# Fitting a nanobody to a DUF4286 protein

A lone cysteine sits on a helix of our target, a DUF4286 family protein from Bacteroidales. That helix and the neighbouring strands form the site for a nanobody binder. All structures and outcomes here are computed predictions, and none was measured.

Target: MSNFVTVMIIYNTTFHVSDEVERMFLDYIRLQYVPMATADGIMNNPILTRVMGSAHDGGMSYALQMQAESVKELQKWCLGTGKTLSARISTHFGNSVVGFTTMMDVIDIK

Starting nanobody: QVQLQESGGGLVQAGGSLRLSCAASGRTSSIFNMGWYRQAPGKERELVATITRSGIADYADSVRGRFTIARDNAKNTVYLQMNSLNPEDTAVYYCNAFDFDSSSMTFGDYWGQGTQVTVSS

Structure prediction before any mutation:
Amino acid sequence: MSNFVTVMIIYNTTFHVSDEVERMFLDYIRLQYVPMATADGIMNNPILTRVMGSAHDGGMSYALQMQAESVKELQKWCLGTGKTLSARISTHFGNSVVGFTTMMDVIDIK
Amino acid sequence: QVQLQESGGGLVQAGGSLRLSCAASGRTSSIFNMGWYRQAPGKERELVATITRSGIADYADSVRGRFTIARDNAKNTVYLQMNSLNPEDTAVYYCNAFDFDSSSMTFGDYWGQGTQVTVSS
């Protein structure tokens, strides 16, 4: 029997973004990516950060983090919206933007 | 790749119980989520229950309180305990496994062959 604790899943993508496309990438994230990613209410609380100290090879790293409360809805999002968003990043930016995604379940430390 | 093998289906009277099993083999270490779906004749496949690697479970409203999903990590097996069965639960039940490759950002979506559950009135 599982305990009924609110489950929160953190979906984090770290992008390394070449200097040449940085402005275009940030505009794309704000105007296209995040609105699409959050439209169905599955992914919430988007936070975009610049990774301090990450400048290297003519680029900078940015992390986009979003939250989900339902594993079943997250799976649906990943197979639909998430797949589309990943493909669009590749189409728009090619090798100028490289991503690495981590899905993490929140551990209660109280 | 991941292979899934269901078992435990069959014919049962209304009000009865069945326990389904799904054994996973192959590249099982990256599996994030496993679950059970069902498909009745003439209907679309629908989610029944899911369970994460850490044991977090979720259920469709139609089965909540009657069905319980559990996972045995040592055997790479998930179980669906189905109680208080009624004829509307009659369907082919499919095991599903979902994994994710962080670096390529690609998803694996794997399905078993299905096992028939028939609930007679």
């Amino acid at each position: 029997m599982s305990n009924f604790v609110t489950v929160m899943i953190i979906y984090n993508t770290t992008f390394h973004v070449s200097d040449e496309v940085e402005r275009m990438f940030l505009d794309y994230i704000r105007l296209q990516y995040v609105p699409m990613a959050t439209a169905d209410g599955i992914m919430n609380n988007p936070i975009l950060t610049r990774v301090m100290g990450s400048a290297h090879d003519g680029g900078m790293s940015y992390a986009l983090q979003m939250q989900a409360e339902s594993v079943k809805e997250l799976q649906k999002w990943c197979l639909g919206t998430g797949k589309t968003l990943s493909a669009r990043i590749s189409t728009h930016f090619g090798n100028s933007v490289v991503g690495f995604t981590t899905m993490m379940d929140v551990i209660d430390i109280k | 790749q991941v292979q899934l093998q269901e078992s435990g289906g069959g014919l049962v009277q209304a009000g009865g119980s069945l326990r389904l099993s799904c054994a996973a083999s192959g590249r099982t270490s990256s599996i994030f989520n496993m679950g059970w779906y069902r498909q009745a004749p003439g209907k679309e496949r629908e989610l029944v229950a899911t369970i994460t690697r850490s044991g977090i479970a979720d259920y469709a409203d139609s089965v909540r309180g009657r069905f319980t999903i559990a996972r045995d990590n040592a055997k790479n097996t998930v179980y669906l305990q189905m109680n208080s069965l009624n004829p509307e639960d009659t369907a082919v039940y499919y095991c599903n496994a979902f994994d994710f490759d962080s670096s390529s950002m690609t998803f694996g979506d794997y399905w078993g062959q299905g096992t028939q559950v028939t609930v007679s009135s």

Numbering is sequential along each chain, with no antibody scheme. At the start, the binder's CDR1 and CDR2 loops sit near target V71, while CDR3 reaches from the helix around target C78 to the strand carrying target T101. Each mutant is compared with the baseline, the best design so far.

## The helix and the neighbouring strand

Q: What do N33K in CDR1 and S102A in CDR3 do together?

A: They are predicted to be tolerated, with about the same affinity, and are not kept. Binder N33 touches target V71 and hydrogen-bonds to target Q75, whereas lysine forms a salt bridge with target D105. Position 102 loses its hydrogen bonds to target T101. The nanobody also sits differently, so this says little about either swap in the original arrangement.

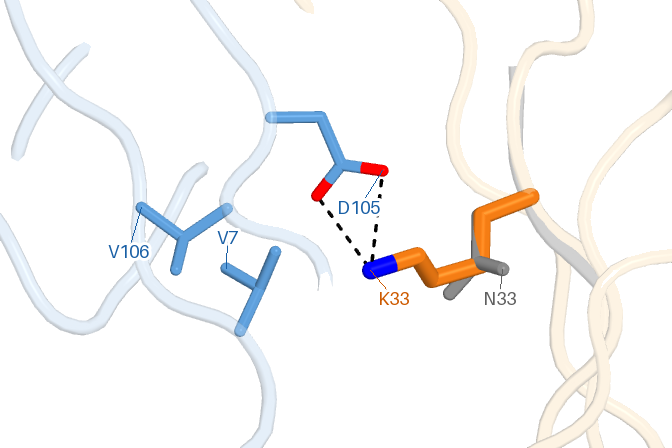
N33K with the old binder laid onto the new pose, showing the old side chain in gray, the new in orange and target V7, D105 and V106 in blue. Here and below, any dashes link polar atoms that lie close in one sampled model; the text goes by what most predictions agree on, which may be fewer bonds.

Q: How does F100Y in the binder's CDR3 fare?

A: It is predicted to bind worse. The phenylalanine lies against target T101 and M103, and with tyrosine the binder cannot be placed reliably. The added hydroxyl may be costly to bury there.

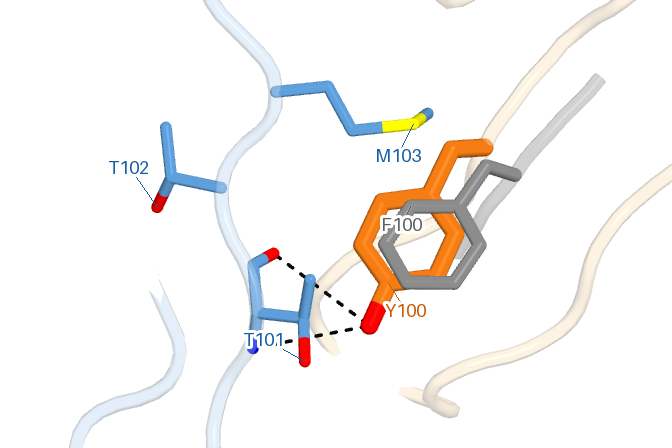
Binder F100Y with target T101, T102 and M103.

Q: What about F98L with S103R, both in CDR3?

A: Predicted affinity is lower. Binder F98 covers target Q75, C78 and L79, and binder S103 rests on the target's F100. The mutant has no dependable modelled complex, and either the lost ring or the bulky arginine could be responsible.

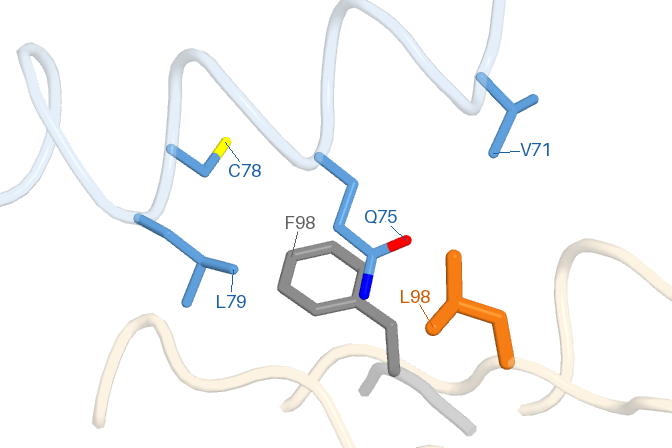
F98L with target V71, Q75, C78 and L79.

Q: And S103G on its own?

A: It is predicted to be damaging, and the binder's placement becomes uncertain. Glycine removes the side chain that meets target F100 and may also loosen the loop.

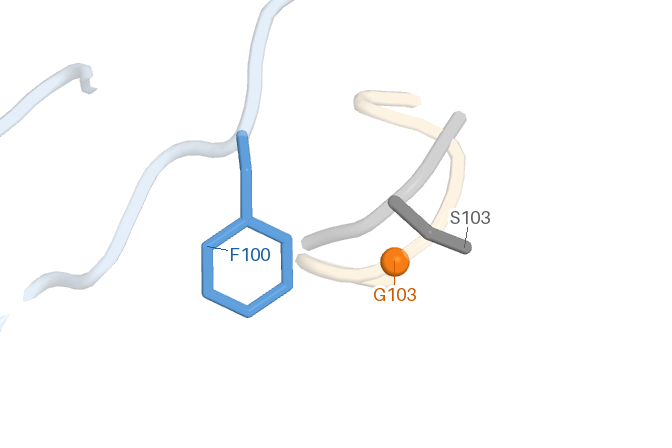
S103G with target F100.

## The start of the helix

Q: What happens with F32S in CDR1 and D58Y in CDR2?

A: This mutant is predicted to bind worse. Binder F32 only grazes target I9 and V71, as binder D58 does target S70 and K72. No convincing complex emerges, and such light contacts do not explain the loss.

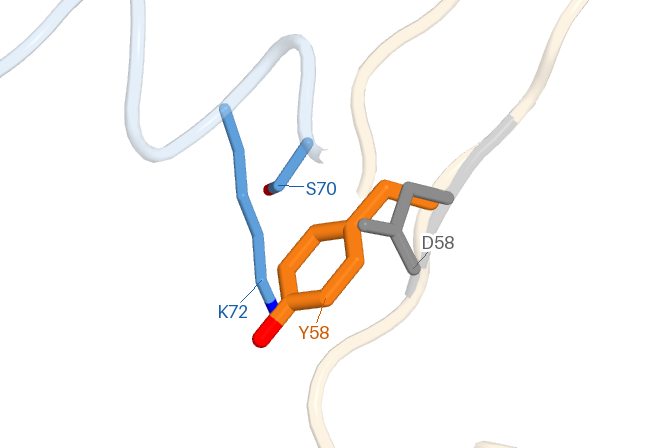
D58Y laid onto the earlier design's pose, with target S70 and K72.

Q: What happens with D58E in CDR2 and S102G in CDR3?

A: Predicted affinity is far higher, and both swaps enter the baseline. One carbon longer than aspartate, E58 nestles against target S70 and V71 and hydrogen-bonds to S70 and the backbone of V71 and K72. The first turn of a helix exposes backbone NH groups, natural partners for a carboxylate.

Binder G102 gives up serine's contact with target F100 but keeps the backbone-to-backbone bond with target T101. Elsewhere, binder F32 gains contact with target V71, and binder M105 with target S86. This pair alone cannot divide the credit.

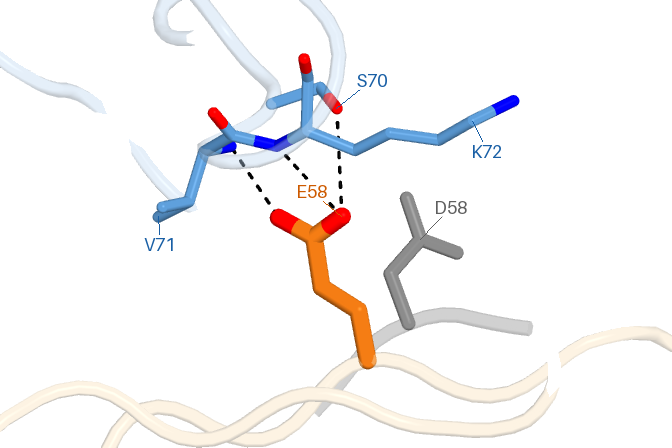
D58E with target S70, V71 and K72.

Q: How does N33L in CDR1 compare?

A: It is predicted to bind worse. Leucine touches target V71 and Q75 but cannot make asparagine's hydrogen bond to Q75, and binder F32 slips off V71. Nonpolar contact seems a poor substitute for a polar partner here.

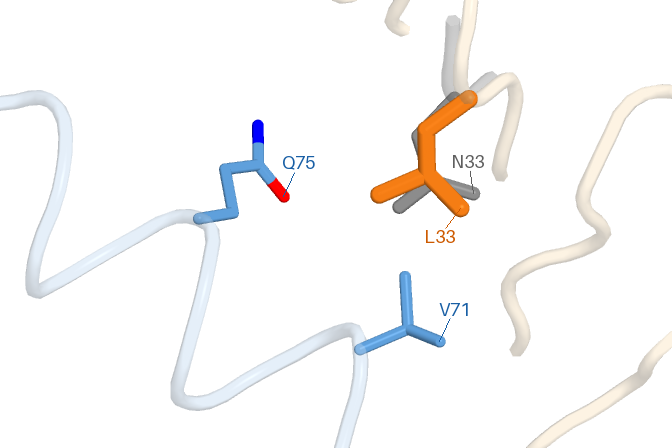
N33L with target V71 and Q75.

## CDR3 between strand and helix

Q: What does G102T do?

A: Predicted affinity is far lower, with no trustworthy placement of the binder. Glycine pairs with the backbone of target T101, and threonine, branched right beside its own backbone, may crowd or distort that pairing.

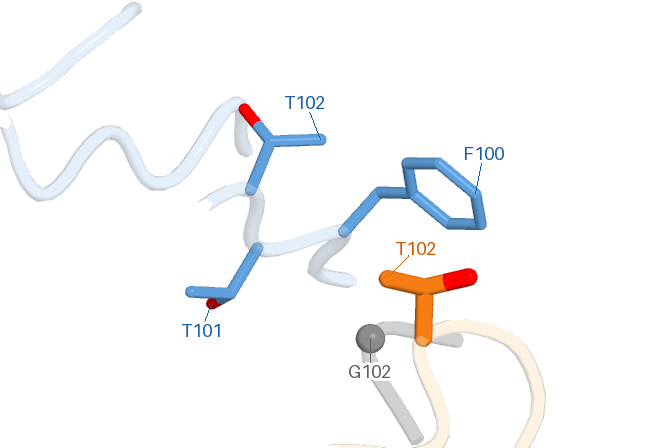
Binder G102T with target F100, T101 and T102.

Q: What about G102H together with F107T?

A: The pair is predicted to be damaging. Histidine keeps the backbone bond to target T101 and adds contact with target F100. Binder F107 presses on target C78 and K83, which threonine hardly reaches, and binder M105 no longer leans on target S86. The missing ring is a plausible cause, but either swap could contribute.

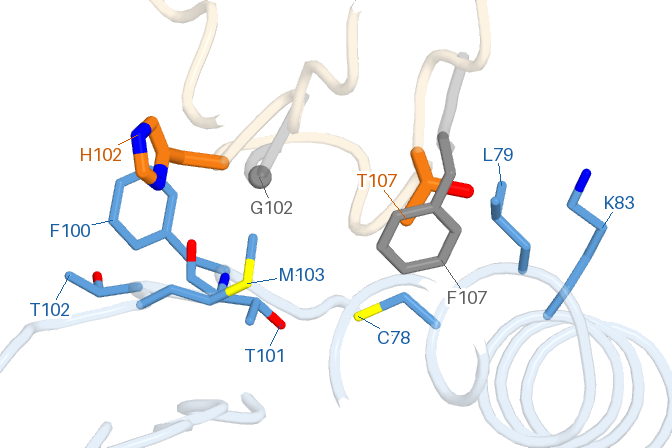
F107T and G102H with target C78, L79, K83 and F100 through M103.

Q: How does D109F, late in CDR3, turn out?

A: It is predicted to bind far worse. Both side chains touch target L79, but binder N96 loses its hydrogen bond to target Q75, and binder F32 leaves target V71. The ring probably disturbs the polar arrangement around Q75.

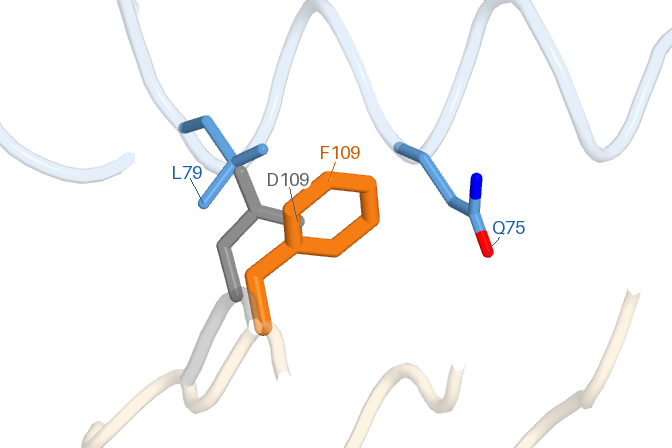
D109F with target Q75 and L79.

Q: What follows from N96P with F107R?

A: Predicted affinity falls steeply, and the complex is uncertain. Proline cannot replace asparagine's hydrogen bond to target Q75 and restricts the backbone, while arginine brings charge close to target K83. Either could be disruptive.

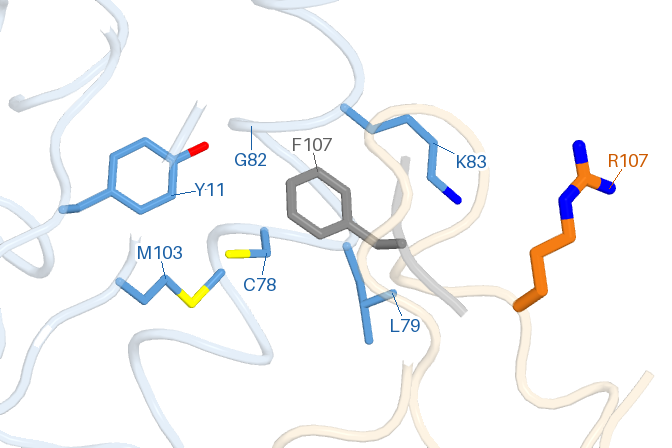
F107R laid onto the earlier design's pose, with target Y11, C78, L79, G82, K83 and M103.

Q: What if G102S restores the starting residue?

A: It is predicted to bind worse, which isolates a benefit from glycine. Serine regains its contact with target F100 and its extra hydrogen bond to target T101, yet binder M105 stops resting on target S86. Glycine may permit a loop shape worth more than those local contacts.

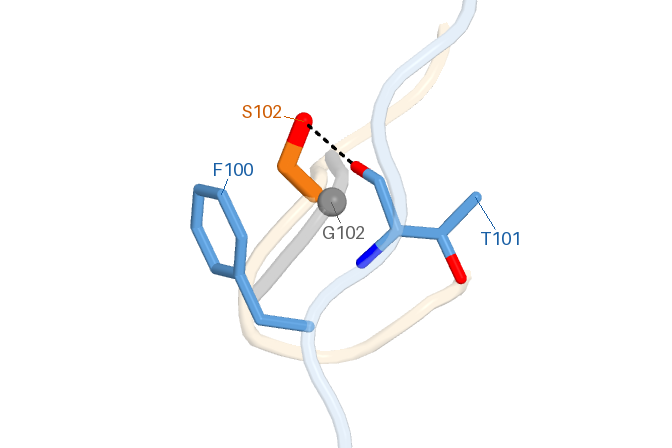
G102S with target F100 and T101.

## The CDR2 edge

Q: What do I56R and E58I do together?

A: They are predicted to be severely damaging, leaving no reliable arrangement. Binder I56 lies against target V7 and D105, and binder E58 bonds to the helix's first turn. Isoleucine's side chain cannot make those bonds, and arginine may suit V7 poorly, though the effects cannot be separated.

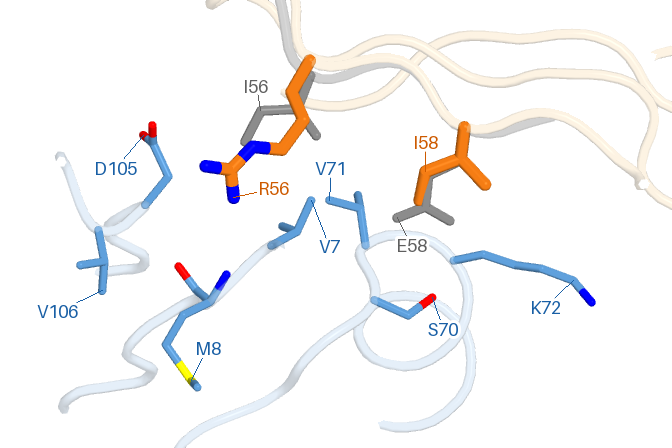
E58I and I56R laid onto the earlier design's pose, with target V7, M8, S70, V71, K72, D105 and V106.

## CDR3 and the face of the helix

Q: What does D99E do?

A: It is predicted to be advantageous and joins the baseline. Neither acid touches the target consistently. Binder F107 gains contact with target G82 while binder F32 loses target V71, so the effect may be indirect, but the contacts do not settle it.

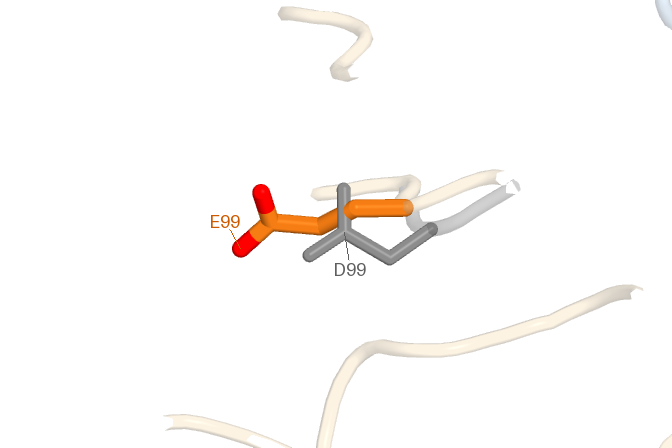
D99E, with no target residue close enough to be drawn.

Q: How does F98W fare?

A: Predicted affinity is far lower. Tryptophan still meets target Q75 and C78 but trades L79 for M103. Binder T52 and S54 gain hydrogen bonds to target D105, while binder N33 loses its bond to Q75. Binder M105 also loses its backbone bond to target S86 and its contact with target G99. The larger ring seems to shift the surrounding interface.

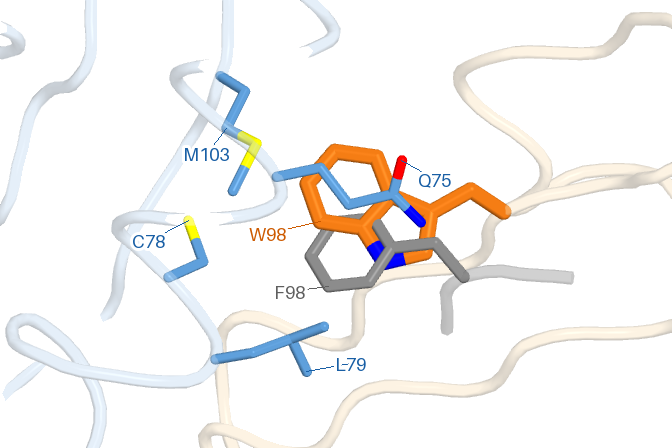
F98W with target Q75, C78, L79 and M103.

Q: And F107W?

A: It is predicted to bind worse. Tryptophan keeps phenylalanine's contacts with target C78, G82 and K83 and adds S86, so lost contacts do not explain the result.

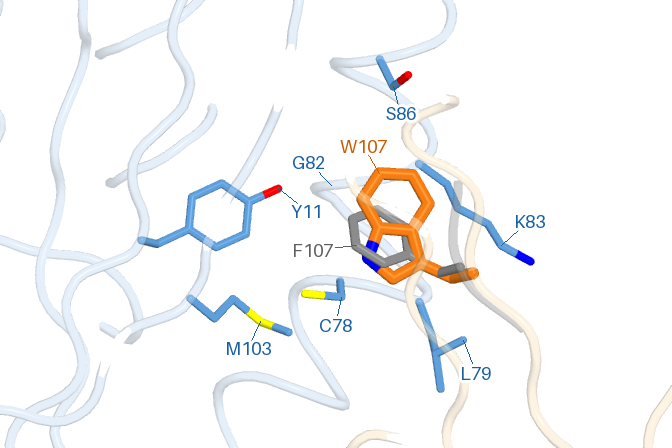
F107W with target Y11, C78, L79, G82, K83, S86 and M103.

Q: How does D109E turn out?

A: It is predicted to bind better and is carried forward. Glutamate keeps aspartate's contact with target L79 and adds a hydrogen bond to target Q75, while binder F32 picks up target L74. The extra carbon probably brings the carboxylate within reach of the glutamine.

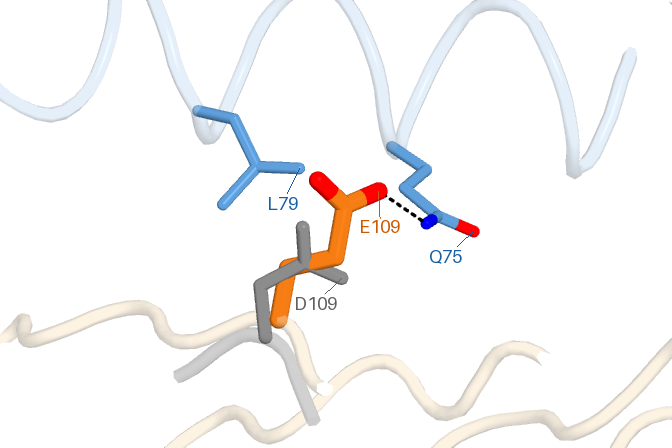
D109E with target Q75 and L79.

## The whole interface

The best design carries D58E, D99E, S102G and D109E. It is predicted to bind far better than the start, with a confidently modelled interface.

Final nanobody: QVQLQESGGGLVQAGGSLRLSCAASGRTSSIFNMGWYRQAPGKERELVATITRSGIAEYADSVRGRFTIARDNAKNTVYLQMNSLNPEDTAVYYCNAFEFDGSSMTFGEYWGQGTQVTVSS

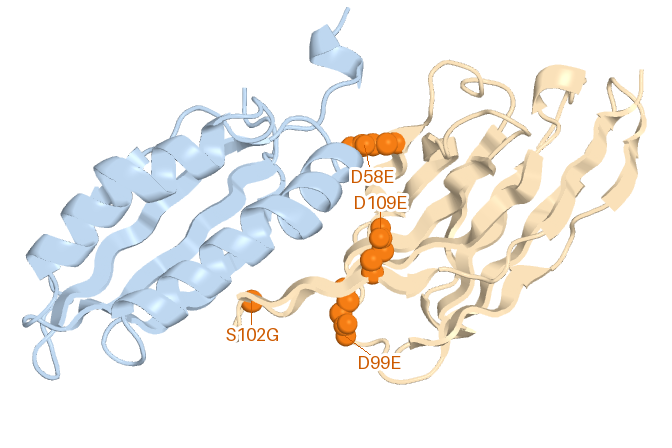
The final complex, with the target pale blue, the binder pale orange and the side chains that differ from the start as orange spheres.

Along the helix, the predictions favor polar side chains with enough reach. Binder E58 meets the backbone of target V71 and K72, and binder N33, N96 and E109 all hydrogen-bond to target Q75. Glutamate is also preferred to aspartate at binder position 99, for unclear reasons.

For packing, they favor phenylalanine at binder positions 98 and 107, around target C78, and at 100, against target T101 and M103. At the strand, they favor glycine at binder position 102, paired with the backbone of target T101, and serine at 103.

They argue against enlarging those rings, putting leucine at binder position 33 or phenylalanine at 109, stripping the side chain from 103, and adding one at 102, especially threonine.